User: The target is a META domain-containing protein from Aquimarina.

Target sequence: MGGIRIITIIFATVFMSCHIHAQIDAKLIGKWSLIKIEDSLDTISPPKTANYELIISDTTFSFSVGVNTCGYAAKTIKNTIIGAFAHCTEACCDDKVWKHFEKINYQGDFSLEDDGNTLIIVNQSGKVYLQKID

Starting nanobody: EVQLVESGGGLVQAGGSLRLFCAASGFTVSDYYMAWLRQAPGKRREWVALIANNGDTLYADSVKDRFTISRDNAKNTVSLQMNSLKPEDTAIYFCARQDGPRYDLWGQGTQVTVSS

Backbone model:
């Protein structure tokens, strides 16, 4: 089972060419917790009773927005995350969970700090700070 | 006020081309991610193409290499060039502004019908 992976996956190599890999920078893949959003006026953080997690796979972002879960189809180009909002669940009342839920935005210029454990995304909401969970 | 208005839809034979236009007013398109979505009869609205504020683009697999999203900042418009159209491309096409995890502004939509 596992053995096969090696060969086939390189797969891969079926890939083109020009060093094009999965759509998303491998250093981003994993699970992240939203810590805070800073803009010129405020620093806001999600309530302690809620964990807003972002799960980045090789082609998608999956994340909580209030009571809803949403997904982007996504890719990275250099240090920029491009995401196309694909779907959300449609439960009402996201503002009842966190009044600033509309500021959640995981697209834009990104950087990694703290040996890859802190992800910072800069966009219209300001600076979005995430901490690696695993 | 803030609005989006689509145009350019119509009837076209399979294999043909159409160009859709989205005129924005009340905001600058290059400050936002702008998208085209479509809704075929009996189906959920689906994302088709996106242009980021820096000009980078992303396409749904079903339209990649056939459709091209572009932006004219001087005219404050976004357009969708649709080539090699197929009957399954028949839908109402919507221009939308993406803000975070959602689309917060929509046009009224323009019908595209691709006949066999």
């Amino acid at each position: 089972m596992g053995g096969i992976r090696i060969i086939t996956i390189i797969f891969a190599t079926v890939f083109m060419s020009c060093h094009i890999h999965a759509q998303i920078d491998a250093k981003l893949i994993g699970k992240w917790s939203l810590i805070k959003i800073e803009d010129s006026l405020d620093t806001i953080s999600p309530p302690k009773t809620a964990n807003y997690e972002l799960i980045i796979s090789d082609t998608t972002f999956s994340f909580s927005v209030g009571v809803n879960t949403c997904g982007y189809a996504a890719k990275t180009i250099k240090n920029t995350i491009i995401g196309a909002f694909a779907h959300c669940t449609e439960a009402c009342c996201d503002d009842k969970v966190w009044k600033h839920f509309e500021k959640i935005n995981y697209q834009g210029d990104f950087s990694l700090e703290d040996d890859g454990n802190t992800l910072i995304i800069v966009n219209q909401s300001g600076k979005v700070y995430l901490q690696k969970i695993d | 006020e803030v609005q989006l208005v689509e145009s350019g839809g119509g009837l076209v034979q399979a294999g043909g081309s159409l160009r859709l236009f989205c005129a924005a007013s009340g905001f600058t398109v290059s400050d936002y991610y702008m998208a085209w979505l479509r809704q075929a009869p009996g189906k959920r609205r689906e994302w088709v193409a996106l242009i980021a504020n820096n000009g980078d683009t992303l396409y749904a697999d079903s339209v990649k290499d056939r459709f091209t999203i572009s932006r004219d900042n001087a005219k404050n418009t976004v357009s969708l060039q649709m080539n090699s159209l197929k009957p399954e491309d028949t839908a109402i096409y919507f221009c939308a502004r993406q803000d975070g995890p959602r689309y917060d502004l929509w046009g009224q939509g323009t019908q595209v019908t691709v006949s066999s």

Advisor: All structures and binding outcomes here are computed predictions, not laboratory measurements.

User: Numbering each chain sequentially, the binder's Tyr33 in CDR1 rests against target Gln107. What is the predicted binding consequence of Y33T?

Advisor: Decline. The drop is large, and no reliable pose emerges. Threonine is probably too short to replace the broad face of the ring.

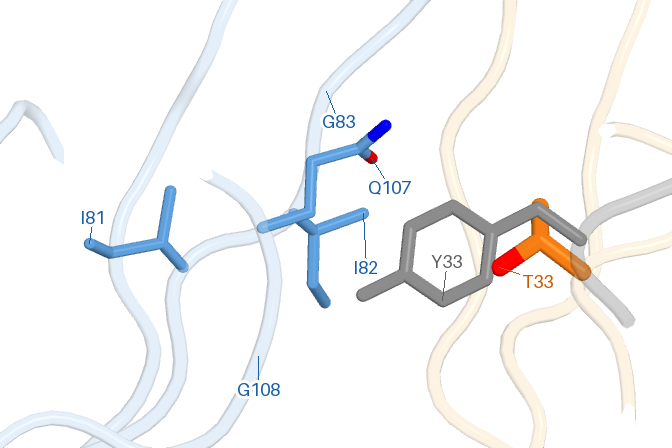
Y33T near target Ile82, Gly83 and Gln107, with the old side chain gray, the new one orange and target residues blue. Dashes in these pictures mark polar contacts in a single prediction; some don't hold up in repeat predictions, and the text doesn't count them.

User: Gly100 in CDR3 hydrogen-bonds through its backbone to target Tyr72. Does G100H leave predicted binding better or worse than the starting design's?

Advisor: Better. His100 touches target Phe63, Tyr72, Lys103, Ile104 and Asn105, and hydrogen-bonds to Tyr72 and the Ile104 backbone. A polar ring seems to fill space that glycine leaves empty. This variant becomes the working design.

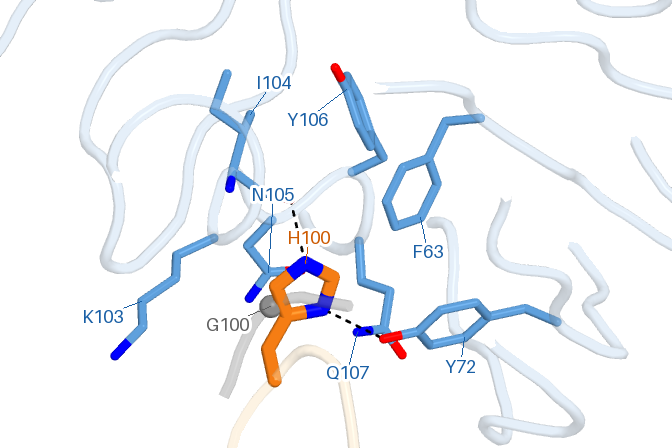
G100H with target Phe63, Tyr72, Lys103, Ile104 and Asn105.

User: The binder's Tyr33 now meets target Ile82 as well as Gln107. Is the predicted effect of Y33I on affinity positive, negative or null?

Advisor: Negative, strongly so, with no dependable placement on the target. Threonine and isoleucine both branch close to the backbone and lack a ring, so shape may matter more here than hydrophobicity.

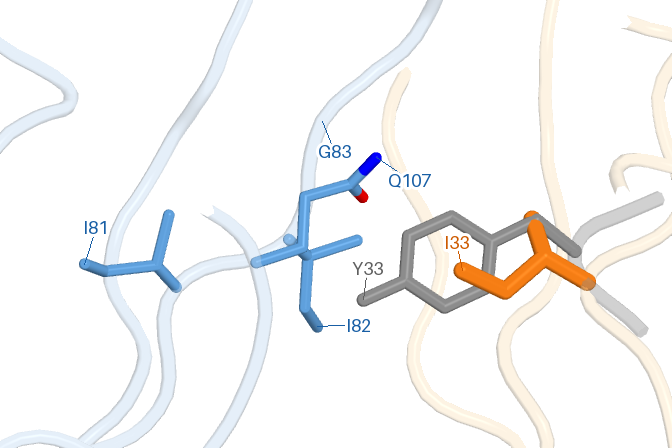
Y33I beside target Ile82, Gly83 and Gln107.

User: Gln98 in CDR3 hydrogen-bonds to target Gln107 and the backbone of Gly83 and Phe85. Characterise the modelled outcome of Q98T.

Advisor: Severely impaired binding, without a trustworthy pose. Glutamine's amide can both donate and accept hydrogen bonds along the target's strand, and threonine's hydroxyl probably cannot reach that far.

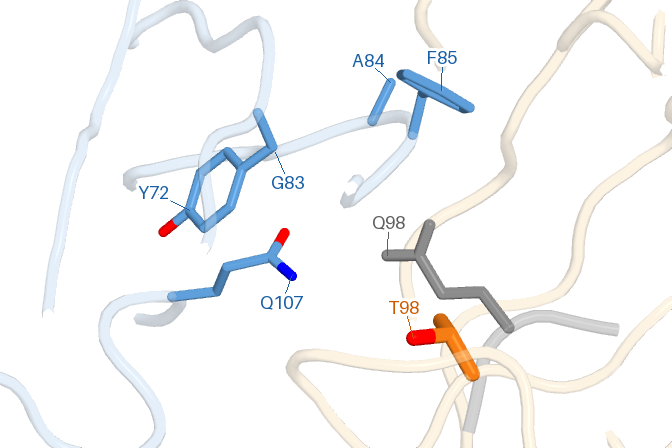
Q98T with target Gly83, Ala84, Phe85 and Gln107.

User: Pro101 in CDR3 makes a backbone hydrogen bond to target Tyr72. Classify predicted binding after P101V as increased, decreased or unchanged.

Advisor: Decreased, though less drastically than with Q98T. Val101 touches target Phe63, but the Tyr72 bond goes, and the binder's His100 loses target Ile104 while gaining a hydrogen bond to Ser125. Proline's rigidity may help position its neighbour, so it stays.

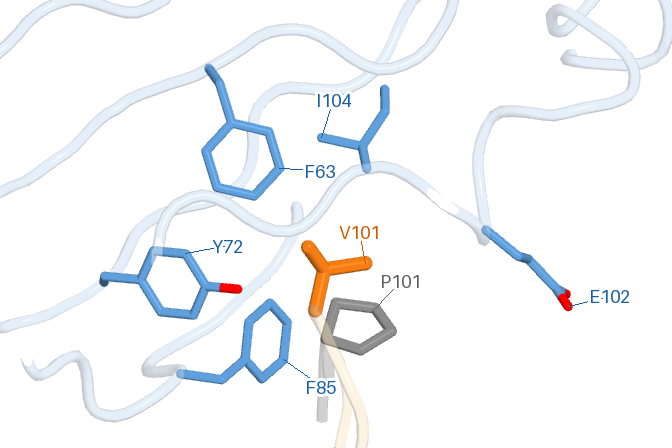
P101V near target Phe63, Tyr72 and Ile104.

User: Take the binder's Gln98 again, bonded to target Gly83, Phe85 and Gln107. Would Q98R be expected to hurt the binder's grip?

Advisor: Yes, it is predicted to weaken binding greatly, leaving no convincing pose. Arginine is longer and charged, and its tip only donates hydrogen bonds. Together with threonine, it suggests that the site needs glutamine's particular reach and bonding pattern.

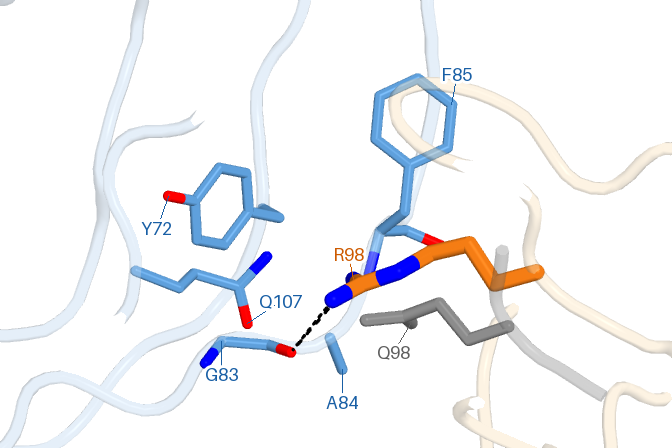
Q98R with target Gly83, Ala84, Phe85 and Gln107.

User: The next variant combines Y33H and D99G. The binder's Tyr33 lies against target Ile82 and Gln107, while Asp99 in CDR3 has no consistent partner. What is the predicted consequence?

Advisor: Improvement. The binder shifts, with His33 just grazing target Ile82, Gly83 and Gln107, and Gly99 brushing Phe85. Its Ala52 now meets Ile82, and His100 bonds to the Glu102 backbone, although Gln98 loses its bond to Gln107. Histidine keeps a flat ring and glycine may let CDR3 settle, but neither swap can be credited alone. Both join the working design.

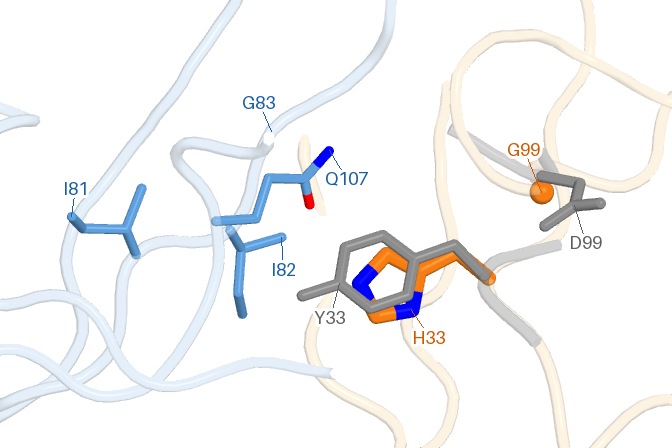
Y33H and D99G, with target Ile82, Gly83 and Gln107.

User: Asp56 in CDR2 sits against target Ile77 and Ile82. Is D56E predicted to bind better or worse than the working design?

Advisor: Better. Glu56 keeps those contacts and forms a salt bridge with target Lys75. The extra methylene probably carries the negative charge within reach of the lysine. The working design takes this swap too.

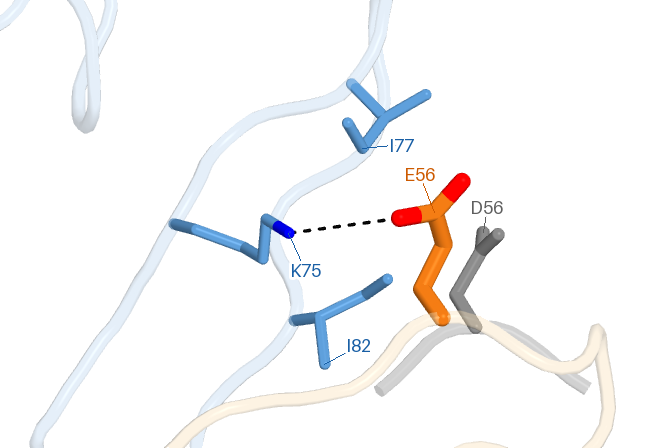
D56E with target Lys75, Ile77 and Ile82.

User: With the binder's Glu56 paired to target Lys75 and touching Ile77 and Ile82, is the computed effect of E56R on affinity positive, negative or null?

Advisor: Negative, by a wide margin, and the binder finds no credible pose. Reversing the charge removes the salt bridge and probably brings repulsion from Lys75.

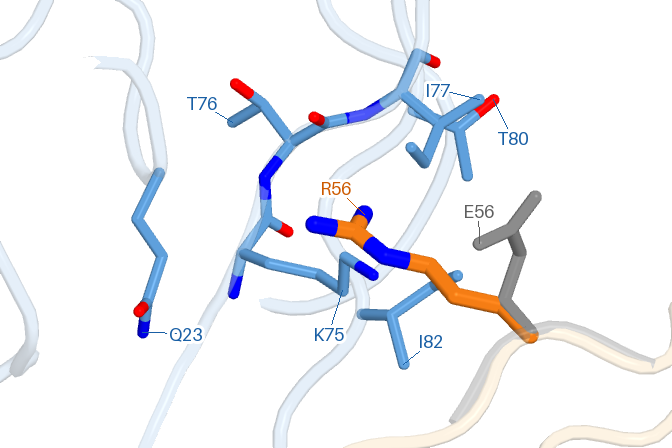
E56R laid onto the earlier design's pose, near target Lys75, Ile77 and Ile82.

User: Now E56D with H100G. The binder's Glu56 bridges to target Lys75, and His100 at this stage touches Asn105 and bonds to the backbone of Glu102 and Ile104. How would you characterise the predicted outcome?

Advisor: Greatly impaired binding. Asp56 retains only target Ile77, and Gly100 trades the histidine's contacts for a backbone bond to Gln107. New contacts from the binder's Pro101 and Arg102 evidently do not compensate. Each swap undoes an earlier gain, so both probably contribute.

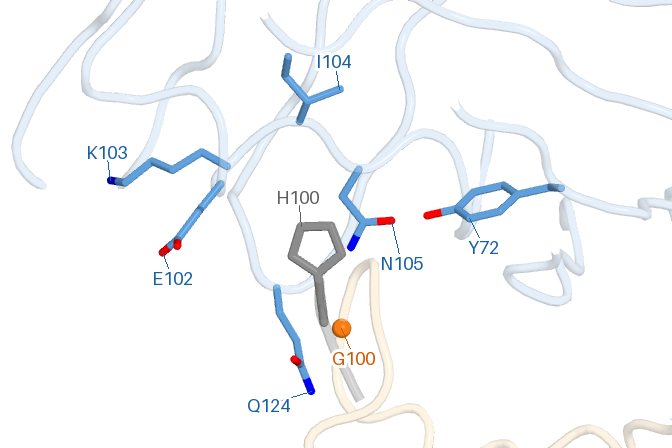
H100G near target Glu102, Ile104 and Asn105.

User: Leu50 in CDR2 rests on target Ala84. With L50K, is modelled binding increased, decreased or unchanged?

Advisor: Decreased sharply, with no well-defined complex. Alanine offers only a methyl group, so lysine probably brings its charge into a nonpolar spot with nothing to balance it.

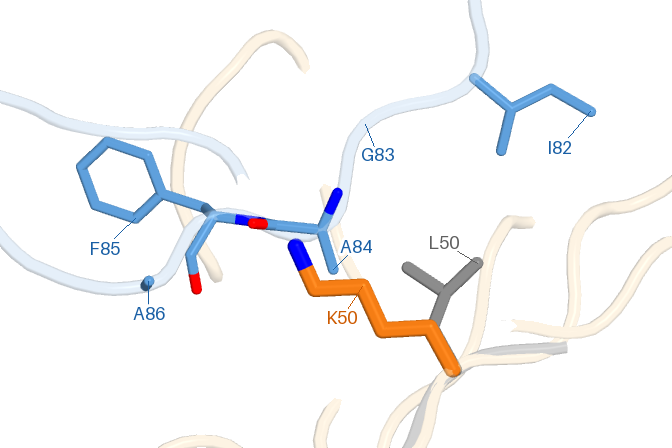
L50K laid onto the earlier design's pose, near target Ile82, Gly83 and Ala84.

User: Leu58 in CDR2 lies along target Ala73, Ala74 and Lys75. Do the predictions say L58E would hurt the binder's grip?

Advisor: Yes, it is expected to weaken binding badly, and the pose becomes uncertain. Despite the nearby lysine, this position seems to need a hydrophobic side chain to cover the alanines, where a carboxylate would shed water for little return.

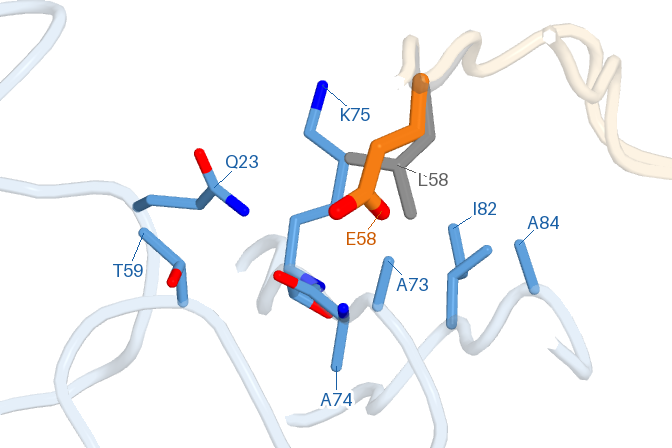
L58E laid onto the earlier design's pose, near target Ala73, Ala74 and Lys75.

User: Return to the binder's Leu50, against target Ala84. Give a verdict on the predicted consequence of L50S.

Advisor: Decline. It is a steep one, and no clear docking arrangement appears. Small, polar serine probably leaves a gap over Ala84, so being uncharged is not enough.

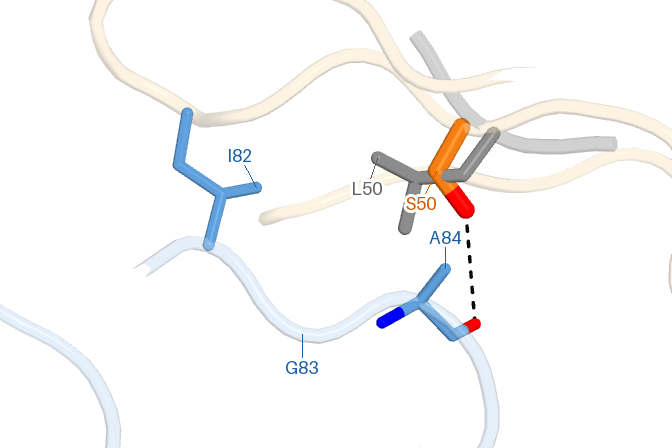
L50S beside target Ile82, Gly83 and Ala84.

User: T57Q and L58F come together in CDR2. Thr57 makes a backbone hydrogen bond to target Lys75, and Leu58 covers Ala73, Ala74 and Lys75. Is predicted binding better or worse than the working design's?

Advisor: Far worse. The binder moves, Gln57 only skims target Lys75, and Phe58 meets Lys75, Ile82 and Ala84. The binder's Trp47 loses target Ala73, while Ala52 and Glu56 lose Ile82. The bulkier ring may push CDR2 out of place, but the two swaps cannot be separated.

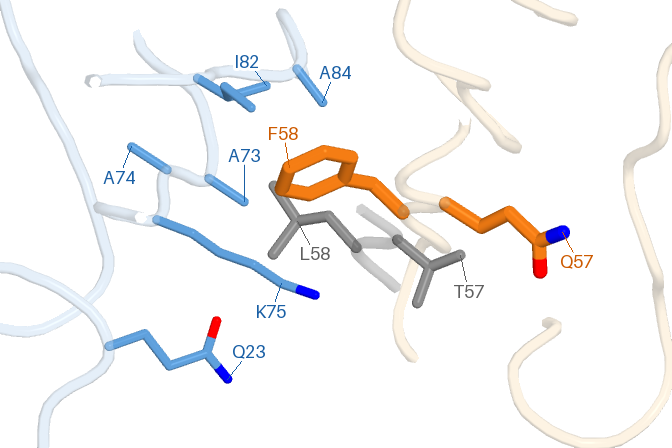
T57Q and L58F with target Ala73, Ala74, Lys75, Ile82 and Ala84.

User: Consider L50V with P101H. The binder's Leu50 contacts target Ala84, and its Pro101 now touches target Glu102. Is the expected effect on affinity positive, negative or null?

Advisor: Negative, and large. Val50 still reaches Ala84. His101 meets target Phe63, Tyr72 and Phe101, bonding to Tyr72 and the Ile104 backbone, while the binder's His100 loses Ile104 and Asn105. The new histidine may displace its neighbour, echoing the disturbance with P101V, although the shorter valine at 50 could also be responsible.

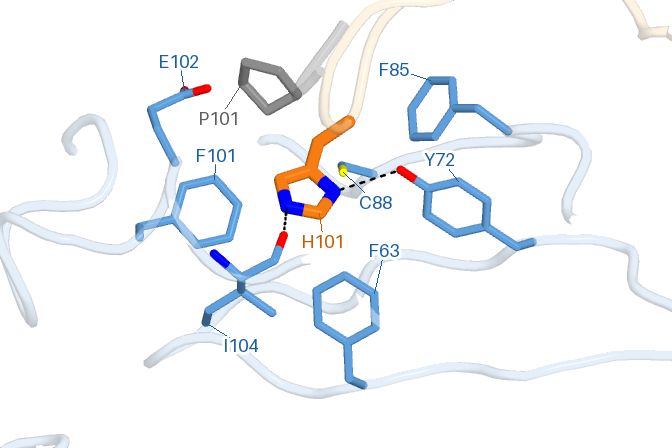
P101H among target Phe63, Tyr72, Phe101 and Ile104.

User: Starting again from the binder's Leu50 on target Ala84, characterise the computed outcome of L50Y.

Advisor: Heavily impaired binding. Tyr50 touches target Ile82, Gly83 and Ala84 and hydrogen-bonds to the Gly83 backbone, so the contacts alone do not explain the loss. With lysine and serine also faring poorly, the position may need both leucine's size and its nonpolar character.

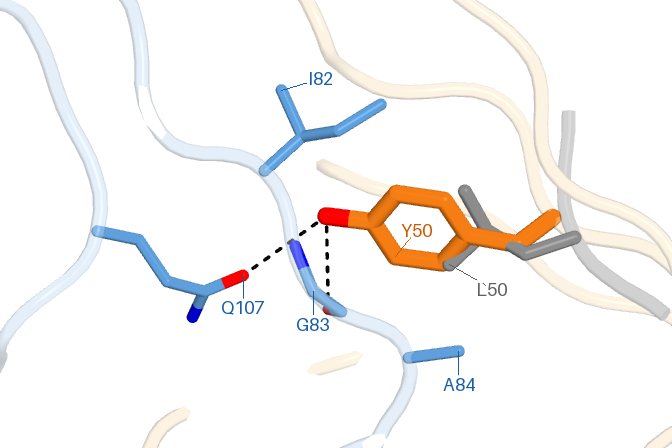
L50Y with target Ile82, Gly83 and Ala84.

User: Which design is best overall, and what does this target want from a binder?

Advisor: The best carries Y33H, D56E, D99G and G100H. It is predicted to bind far better than the starting nanobody, with a confidently modelled interface.

Final sequence: EVQLVESGGGLVQAGGSLRLFCAASGFTVSDYHMAWLRQAPGKRREWVALIANNGETLYADSVKDRFTISRDNAKNTVSLQMNSLKPEDTAIYFCARQGHPRYDLWGQGTQVTVSS

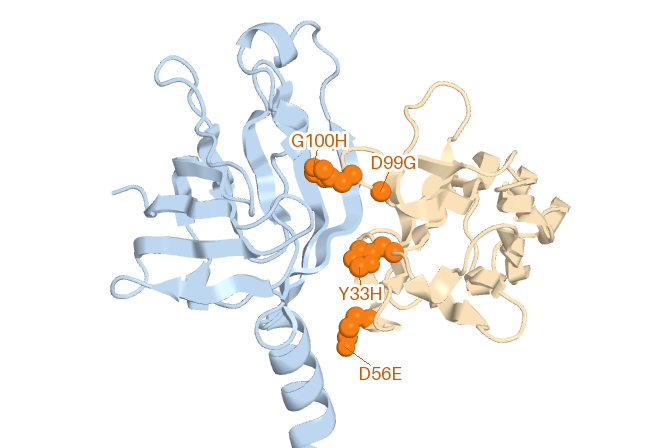
The whole final complex, with the target pale blue, the binder pale orange and side chains that differ from the start as orange spheres.

The predictions favor a close hydrophobic fit over the target's alanine-rich strands: leucines at binder positions 50 and 58, alongside framework Trp47, covering Ala73, Ala74 and Ala84. Next to these, they favor glutamate at 56, long enough to pair with target Lys75, while Thr57 bonds to that lysine through its own backbone.

In CDR3, they favor hydrogen bonds to the target's backbone: Gln98 to Gly83 and Phe85, and His100 to Glu102 and Ile104, apparently supported by a rigid Pro101. The binder's Tyr103 also bonds to target Phe85, though no variant tests it. Position 33 seems to prefer a flat ring, with histidine favored only as tested, together with Gly99.

They argue against threonine or isoleucine at 33, positive charge at 56, negative charge at 58, and replacing Leu50, Gln98 or Pro101. Added contacts are no sure gain either, especially when they disturb a neighbour's hydrogen bonds.